# Mutating a minibinder against UPF0102 protein A2Y33_03035

The target is UPF0102 protein A2Y33_03035, from unclassified Spirochaetota.

Target sequence: MAKSNKAFGDYGEDIAGRYLEGLGYRLLAKNYRNRYGEIDLILLDNGVLVLAEVKIRRNPDDAGLEDTISMTKIKKILKCAEIYLEGNVVEFKEMRIDAVLVLEGSGAQRINHIKDIY

Starting binder: MADIKLEVVEPTPATLPAAERGFLPVRIEITEPSGRREYITPNLTAEEVIEGLLEAKAYRRAQ

This is the structural model for those sequences.
């Protein structure tokens, strides 16, 4: 149960990453974590540093659950990003946090990309 | 009032020692009301950069 949910989450991150790369984003890191938290995807979109939170659902009805990202989670993402930036050279002039919802319904995959949620 | 833009840039030989310690080389462009532009190139912590960019975004949204 828990192991299959983690593998499903990793699969969702792969889908979201490929989707964003298809839009022209450059993927910098996937599943980056440290003691402050984790960031599912770190990307560059034309000089904008994008910190993406990915959620994947098998059932569209489950997507009605609390898919908003809490302020506590946002603060963890930002603190985690501080450590990433201290260890990695990245040129950027803006930053944002995005949410990517992946719906794995029967026969069809749908992606809802919400930019700049914070 | 002055217009201020911040950009994290690639380290130079002068800023590389600070960048190796985790500071971010930043270029800040200041445009005076006269149209005169000035540049400063501080080394900032990642926290200062993130806070600065988010504060600037919040300010622009409030305008």
């Amino acid at each position: 149960m828990a192991k299959s949910n983690k593998a499903f989450g990793d699969y969702g991150e792969d889908i979201a990453g490929r989707y964003l790369e298809g839009l022209g984003y450059r993927l910098l890191a996937k599943n980056y974590r440290n003691r402050y938290g984790e960031i599912d995807l770190i990307l560059l979109d034309n000089g904008v540093l994008v910190l993406a939170e990915v959620k994947i659902r098998r059932n569209p009805d489950d997507a009605g659950l609390e898919d908003t990202i809490s302020m506590t989670k946002i603060k963890k993402i930002l603190k985690c990003a501080e450590i990433y930036l201290e260890g990695n050279v990245v040129e950027f002039k803006e930053m944002r946090i995005d949410a990517v919802l992946v719906l794995e319904g029967s026969g069809a995959q749908r992606i809802n990309h919400i930019k700049d949620i914070y | 009032m002055a217009d201020i833009k911040l950009e994290v840039v690639e380290p130079t030989p002068a800023t590389l020692p600070a960048a190796e310690r985790g500071f971010l080389p930043v270029r800040i462009e200041i445009t005076e009301p006269s149209g005169r532009r000035e540049y400063i190139t501080p080394n900032l912590t990642a926290e200062e950069v993130i806070e600065g960019l988010l504060e600037a975004k919040a300010y622009r949204r409030a305008q």

Every structure and binding effect here, however plausible, is computed rather than measured.

## Leu6Val, Glu7Ala, Glu10Ala, Glu47Asp

The binder's first-strand Leu6 and Glu7 meet target Lys93, while loop Glu10 and helical Glu47 face like-charged target Glu91 and Glu82, respectively. How would a binder carrying these mutations fare?

Likely far worse. No reliable complex emerges, so the cause is unclear, though shorter side chains may sacrifice packing.

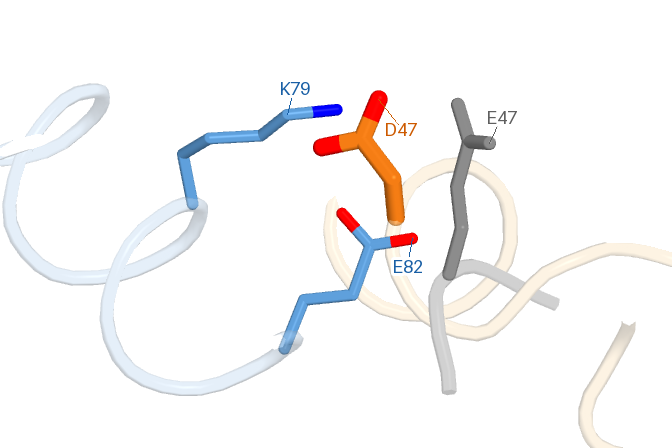
Glu47Asp near target Lys79 and Glu82, with the old side chain gray, the new orange and target residues blue. These views use one predicted model apiece and draw its polar contacts as dashes; the text counts only contacts that most of the models share.

## Pro11Val, Leu54Thr, Lys57Met, Arg61Ser

Loop Pro11 grazes target Val89. On the binder's second helix, Leu54 touches target Leu78 and Tyr118, Lys57 hydrogen-bonds to target Met95's backbone, and Lys57 and Arg61 salt-bridge target Asp116. How does this variant's affinity compare?

It is predicted to fall far short, with no dependable placement. Removing both charges facing Asp116 is a plausible cause.

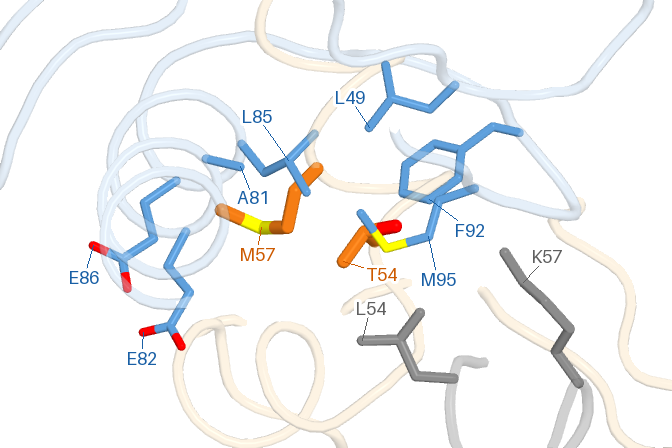
Lys57Met and Leu54Thr, overlaid on the earlier pose, with target residues including Leu85, Phe92 and Met95.

## Val8Asn, Glu47Arg, Ile50Leu, Arg60Lys

Val8 rests against target Phe92, their backbones hydrogen-bonded. Helical Glu47 faces target Glu82, Ile50 nestles among target Ala81, Glu82, Leu85 and Met95, and Arg60 salt-bridges target Glu94. What verdict would you give?

Strongly unfavourable; predicted binding drops and the pose is uncertain. Polar asparagine and differently branched leucine may disturb the hydrophobic fit.

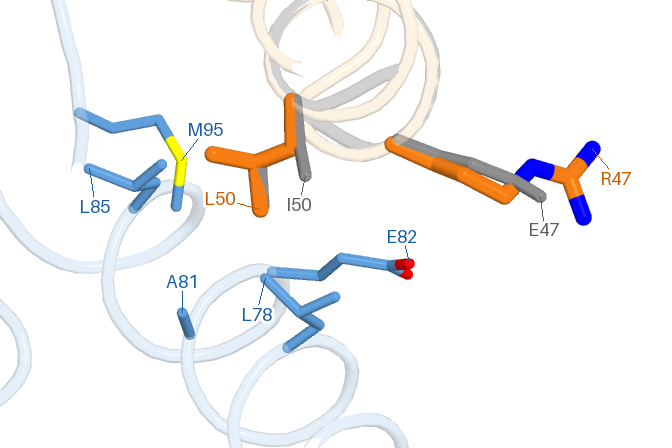
Ile50Leu and Glu47Arg near target Ala81, Glu82, Leu85 and Met95.

## Pro11Trp, Ala46Met, Glu47Gln, Lys57Phe

Pro11 brushes target Val89, helical Ala46 and Glu47 touch target Glu82, and Lys57 bonds to target Met95 and Asp116. What happens to the interaction?

It is expected to loosen greatly, leaving no trustworthy pose. Phenylalanine cannot supply lysine's polar bonds, and added bulk may crowd the interface.

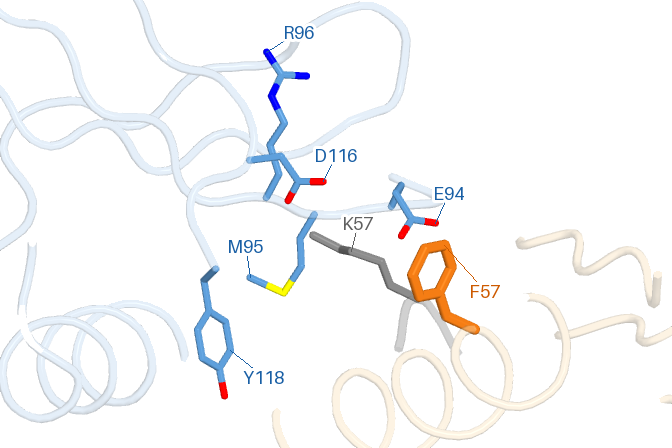
Lys57Phe, overlaid on the earlier pose, near target Met95 and Asp116.

## Glu10Arg, Val49Ser, Leu54Gly, Arg61Lys

Glu10 borders target Glu91, helical Val49 covers target Phe92, Leu54 meets target Leu78 and Tyr118, and Arg61 pairs with target Asp116. Could these mutations cost some grip?

Yes, the modelled grip loosens sharply, with no clear docking. Serine and glycine remove hydrophobic surface, and glycine may weaken the helix.

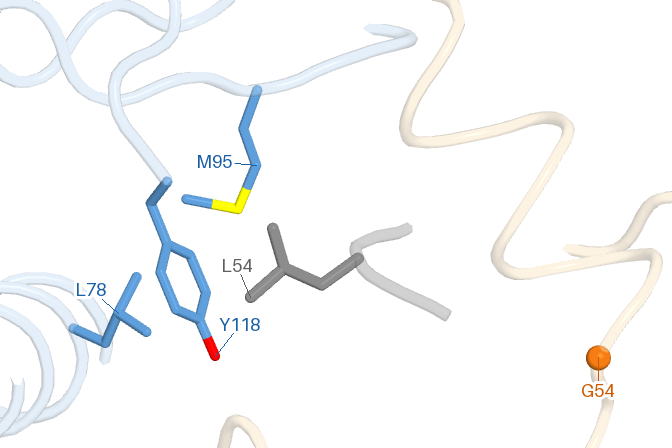
Leu54Gly, overlaid on the earlier pose, near target Leu78, Met95 and Tyr118.

## Glu7Arg, Glu10Lys, Thr15Asn, Phe23Leu

Glu7 touches target Lys93 and Glu10 target Glu91; first-helix Thr15 and loop Phe23 make no lasting contact. Is this variant better, worse or tied?

Far worse, by prediction. No convincing complex forms, and the contacts do not explain why.

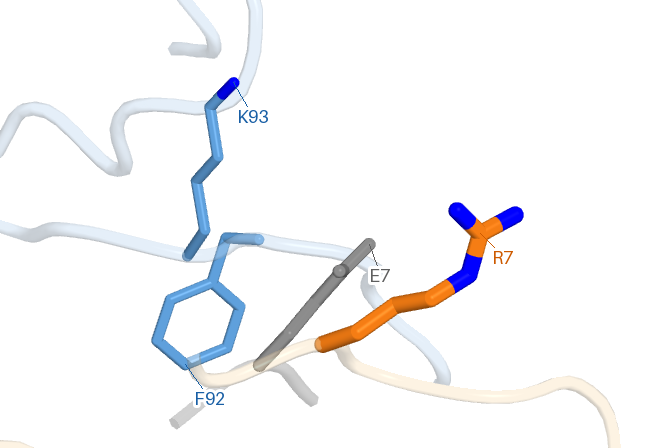
Glu7Arg, overlaid on the earlier pose, beside target Phe92 and Lys93.

## Leu6Ile, Glu47Ser

Leu6 skims target Lys93, and Glu47 sits against target Glu82. How would the binder fare with both replaced?

Likely better, making this the working design. Ile6 still skims Lys93, Ser47 hydrogen-bonds to Glu82, and binder Leu53 leaves target Met95. Trading repulsion for a hydrogen bond may help, although arginine and glutamine also removed that repulsion in unsuccessful combinations.

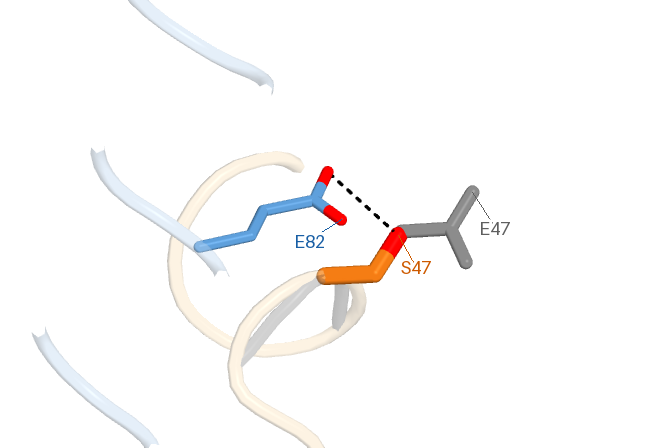
Glu47Ser beside target Glu82.

## Leu24Val, Ile50Ala, Leu54Met, Arg61Lys

Loop Leu24 and Ile50 share target Leu85, Leu54 touches target Leu78, Met95 and Tyr118, and Arg61 bonds to target Asp116 and Tyr118's backbone. How does affinity compare with the working design's?

It falls far short in the prediction, without a credible pose. Smaller residues at 24 and 50 probably leave a hydrophobic gap.

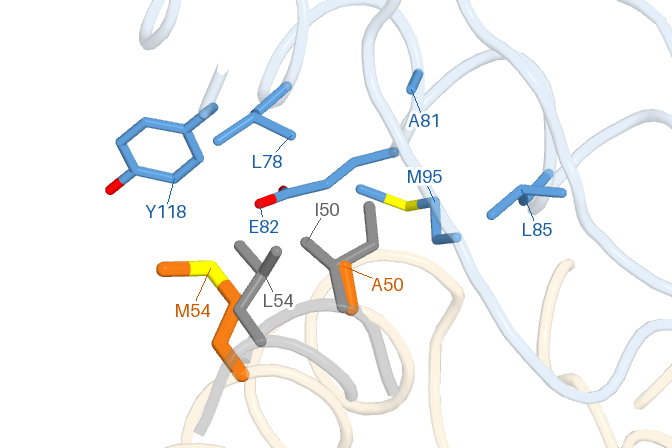
Ile50Ala and Leu54Met, overlaid on the earlier pose, near target Leu85, Met95 and Tyr118.

## Ile6Met, Glu10Lys, Leu16Arg, Leu53Phe

Ile6 grazes target Lys93, Glu10 adjoins target Glu91, first-helix Leu16 has no regular partner, and second-helix Leu53 touches target Phe92 and Glu94. What is your verdict?

Favourable; predicted binding rises, and these mutations carry forward. Phe53 additionally reaches target Lys93 and Met95, and Lys10 meets Glu91 without repulsion. Met6 and Arg16 add no contacts, and Ser47 loses its hydrogen bond. Broader aromatic packing and better-matched charge may both contribute.

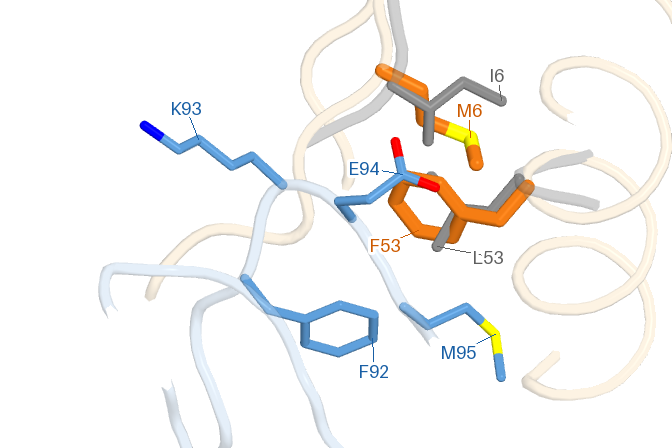
Leu53Phe and Ile6Met near target Phe92, Lys93, Glu94 and Met95.

## Ala46Val, Leu54Lys

Ala46 lies against target Glu82, and Leu54 against target Tyr118. What does this pair do to the interaction?

It loosens it drastically in the model, and placement becomes unreliable. Branched valine suits helices poorly, while lysine brings charge to a hydrophobic patch; either could be responsible.

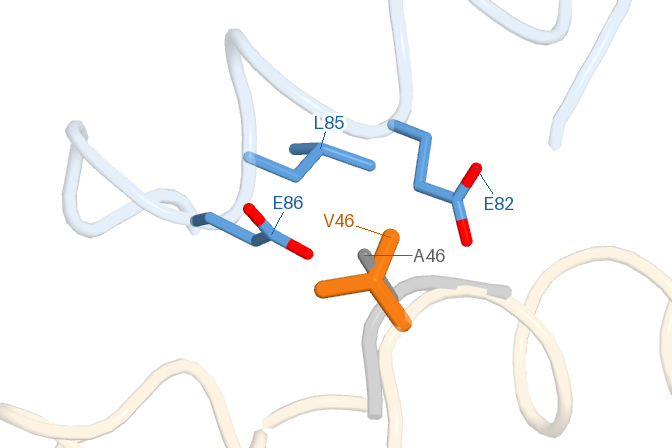
Ala46Val near target Glu82, Leu85 and Glu86.

## Glu7Arg, Gly22Ala, Ala46Gly, Lys57Arg

Glu7 touches target Lys93, loop Gly22 brushes target Glu86, Ala46 meets target Glu82, and Lys57 bonds to target Met95 and Asp116. Could the grip suffer?

Yes, the predicted grip loosens greatly. Arg7 still touches Lys93, Ala22 and Gly46 engage Glu86, and Arg57 keeps the salt bridge but loses the Met95 hydrogen bond. Binder Ile50 also leaves target Ala81, suggesting that the helix sits less well.

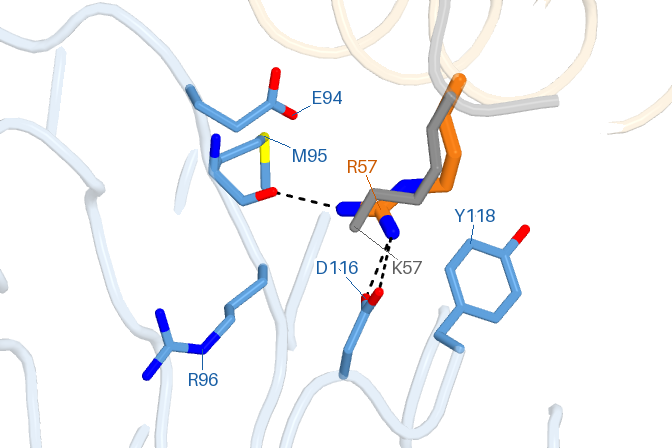
Lys57Arg near target Met95 and Asp116.

## Pro11Ala, Phe53Ala

Pro11 rests on target Val89, and Phe53 spans target Phe92 through Met95. Better, worse or a tie?

Far worse, as computed. Ala11 loses contact and Ala53 retains only Met95, though binder Leu54 gains target Leu78. The missing ring is the likelier cause.

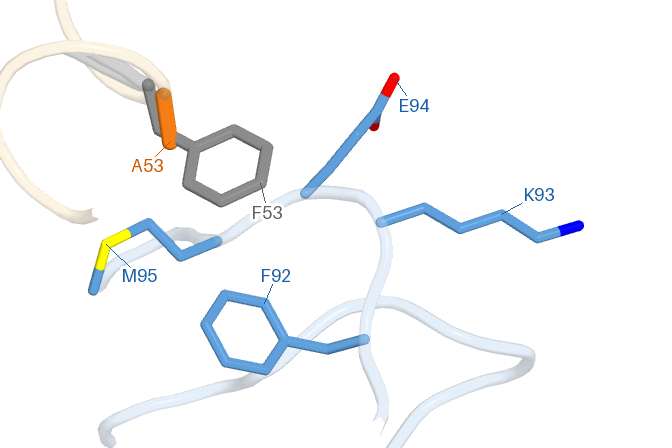
Phe53Ala near target Phe92, Lys93, Glu94 and Met95.

## Leu24Ile, Ser47Gln, Lys57Gln, Arg61His

Leu24 touches target Leu85, Ser47 grazes target Glu82, and Lys57 and Arg61 salt-bridge target Asp116. How would this variant fare?

Likely much worse. Ile24 and Gln47 touch the same partners, while Gln57 and His61 hydrogen-bond to Asp116, and Gln57 trades target Met95's backbone for Tyr118's. Hydrogen bonds seem poor substitutes for these salt bridges.

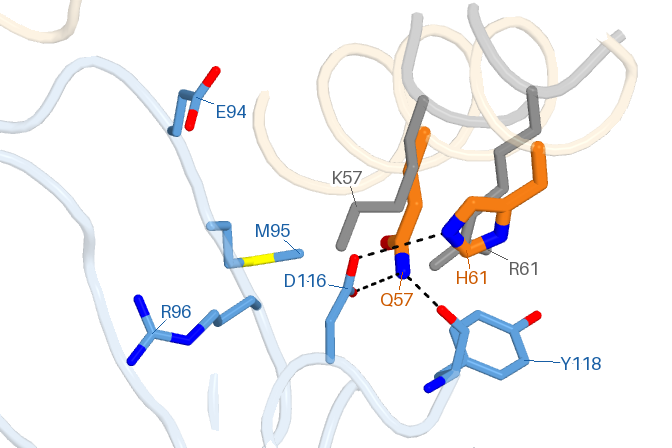
Lys57Gln and Arg61His near target Met95, Asp116 and Tyr118.

## Glu7Arg, Lys10Glu, Thr31Val, Phe53Asn

Glu7 meets target Lys93, Lys10 meets target Glu91, second-strand Thr31 lacks a steady partner, and Phe53 covers target Phe92 through Met95. How does affinity compare?

It is expected to fall far short, with no settled pose. Losing the ring and restoring an acid beside Glu91 could both hurt.

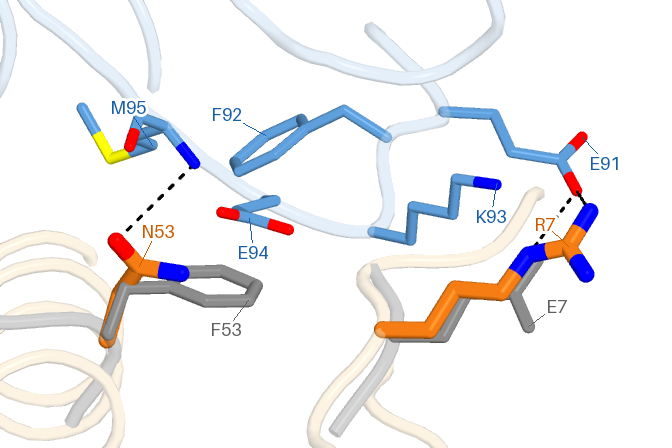
Phe53Asn and Glu7Arg near target Glu91 through Met95.

## Met1Gln, Glu7Arg, Glu38Arg, Ala56Leu

Glu7 touches target Lys93; terminal Met1, third-strand Glu38 and helical Ala56 make no sustained contact. What verdict fits?

Favourable; computed binding improves, giving a new working design. Of the new residues, only Arg7 touches the target, beside like-charged Lys93. Binder Lys10 gains a backbone hydrogen bond with target Glu91, and Leu54 regains target Met95. The benefit may be indirect, since Glu7Arg also appears in losing rounds.

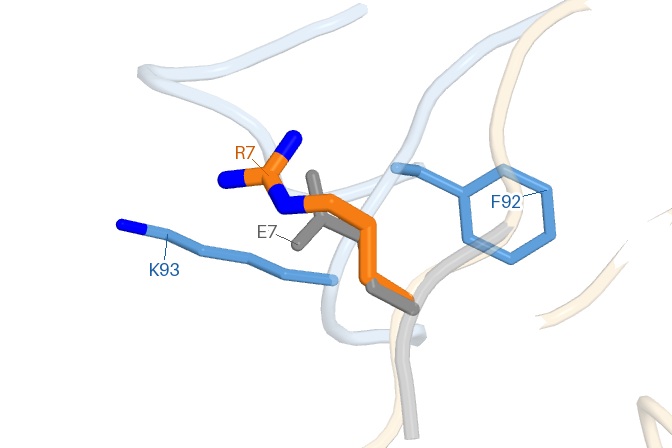
Glu7Arg beside target Phe92 and Lys93.

## Arg7Leu, Lys10Tyr, Lys57Leu, Arg61Tyr

Arg7 touches target Lys93, Lys10 bonds to target Glu91, and Lys57 and Arg61 pair with target Asp116. What becomes of the interaction?

It is predicted to loosen severely, without a believable complex. Stripping positive charge from beside the target's acids probably contributes.

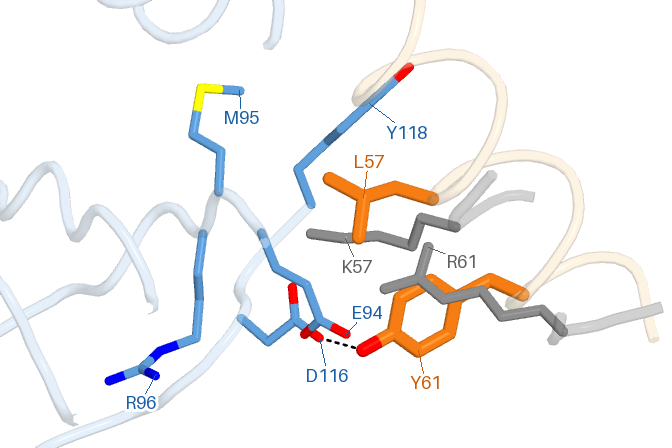
Lys57Leu and Arg61Tyr, overlaid on the earlier pose, near target Asp116 and Tyr118.

## Val9Leu, Tyr59Arg

Loop Val9 brushes target Glu91, and helical Tyr59 has no consistent contact. Could these mutations cost some grip?

No, the modelled grip stays about the same, and the working design stands. Leu9 still brushes Glu91 and Arg59 finds no partner, suggesting both positions are peripheral. Binder Lys10 loses its Glu91 contacts at little apparent cost.

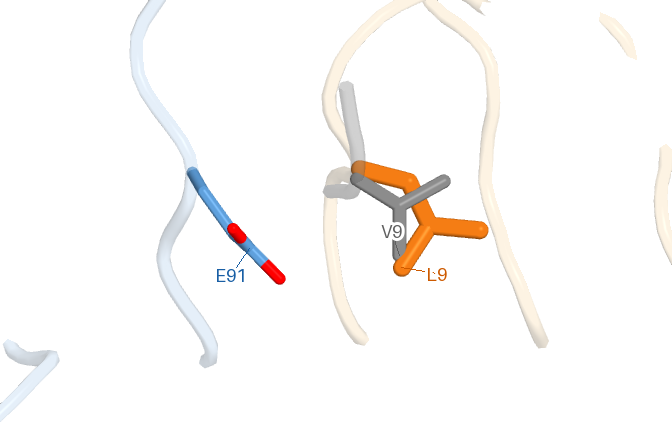
Val9Leu beside target Glu91.

## What the target wants

The best design comes from the Met1Gln, Glu7Arg, Glu38Arg and Ala56Leu round and also carries Leu6Met, Glu10Lys, Leu16Arg, Glu47Ser and Leu53Phe. It is predicted to bind far better than the start, with a confidently modelled interface.

Its sequence: QADIKMRVVKPTPATRPAAERGFLPVRIEITEPSGRRRYITPNLTASEVIEGFLELKAYRRAQ

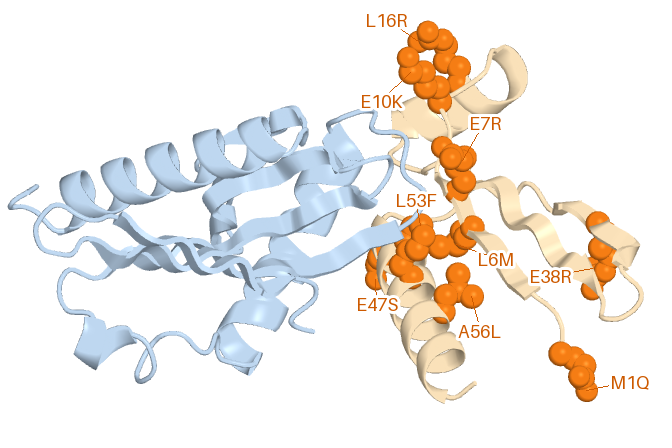
The final complex, with the target pale blue, the binder pale orange and side chains differing from the start as orange spheres.

Because mutations always came in groups, individual preferences remain inferences. The predictions favor a hydrophobic centre: binder Val8 and Val49 against target Phe92, with Val8's backbone hydrogen bond; Leu24 and Ile50 against target Leu85; aromatic Phe53 across target Phe92 through Met95; and Leu54 against target Met95 and Tyr118.

Around it, they favor positive side chains facing the target's acids: Lys57 and Arg61 at Asp116, Arg60 at Glu94 and, less certainly, Lys10 at Glu91. Beside target Glu82, small Ala46 and Ser47 fare best. They disfavor shrinking the central side chains or making them polar, placing acids opposite Glu82 or Glu91, and replacing Lys57 or Arg61, even with another positive residue.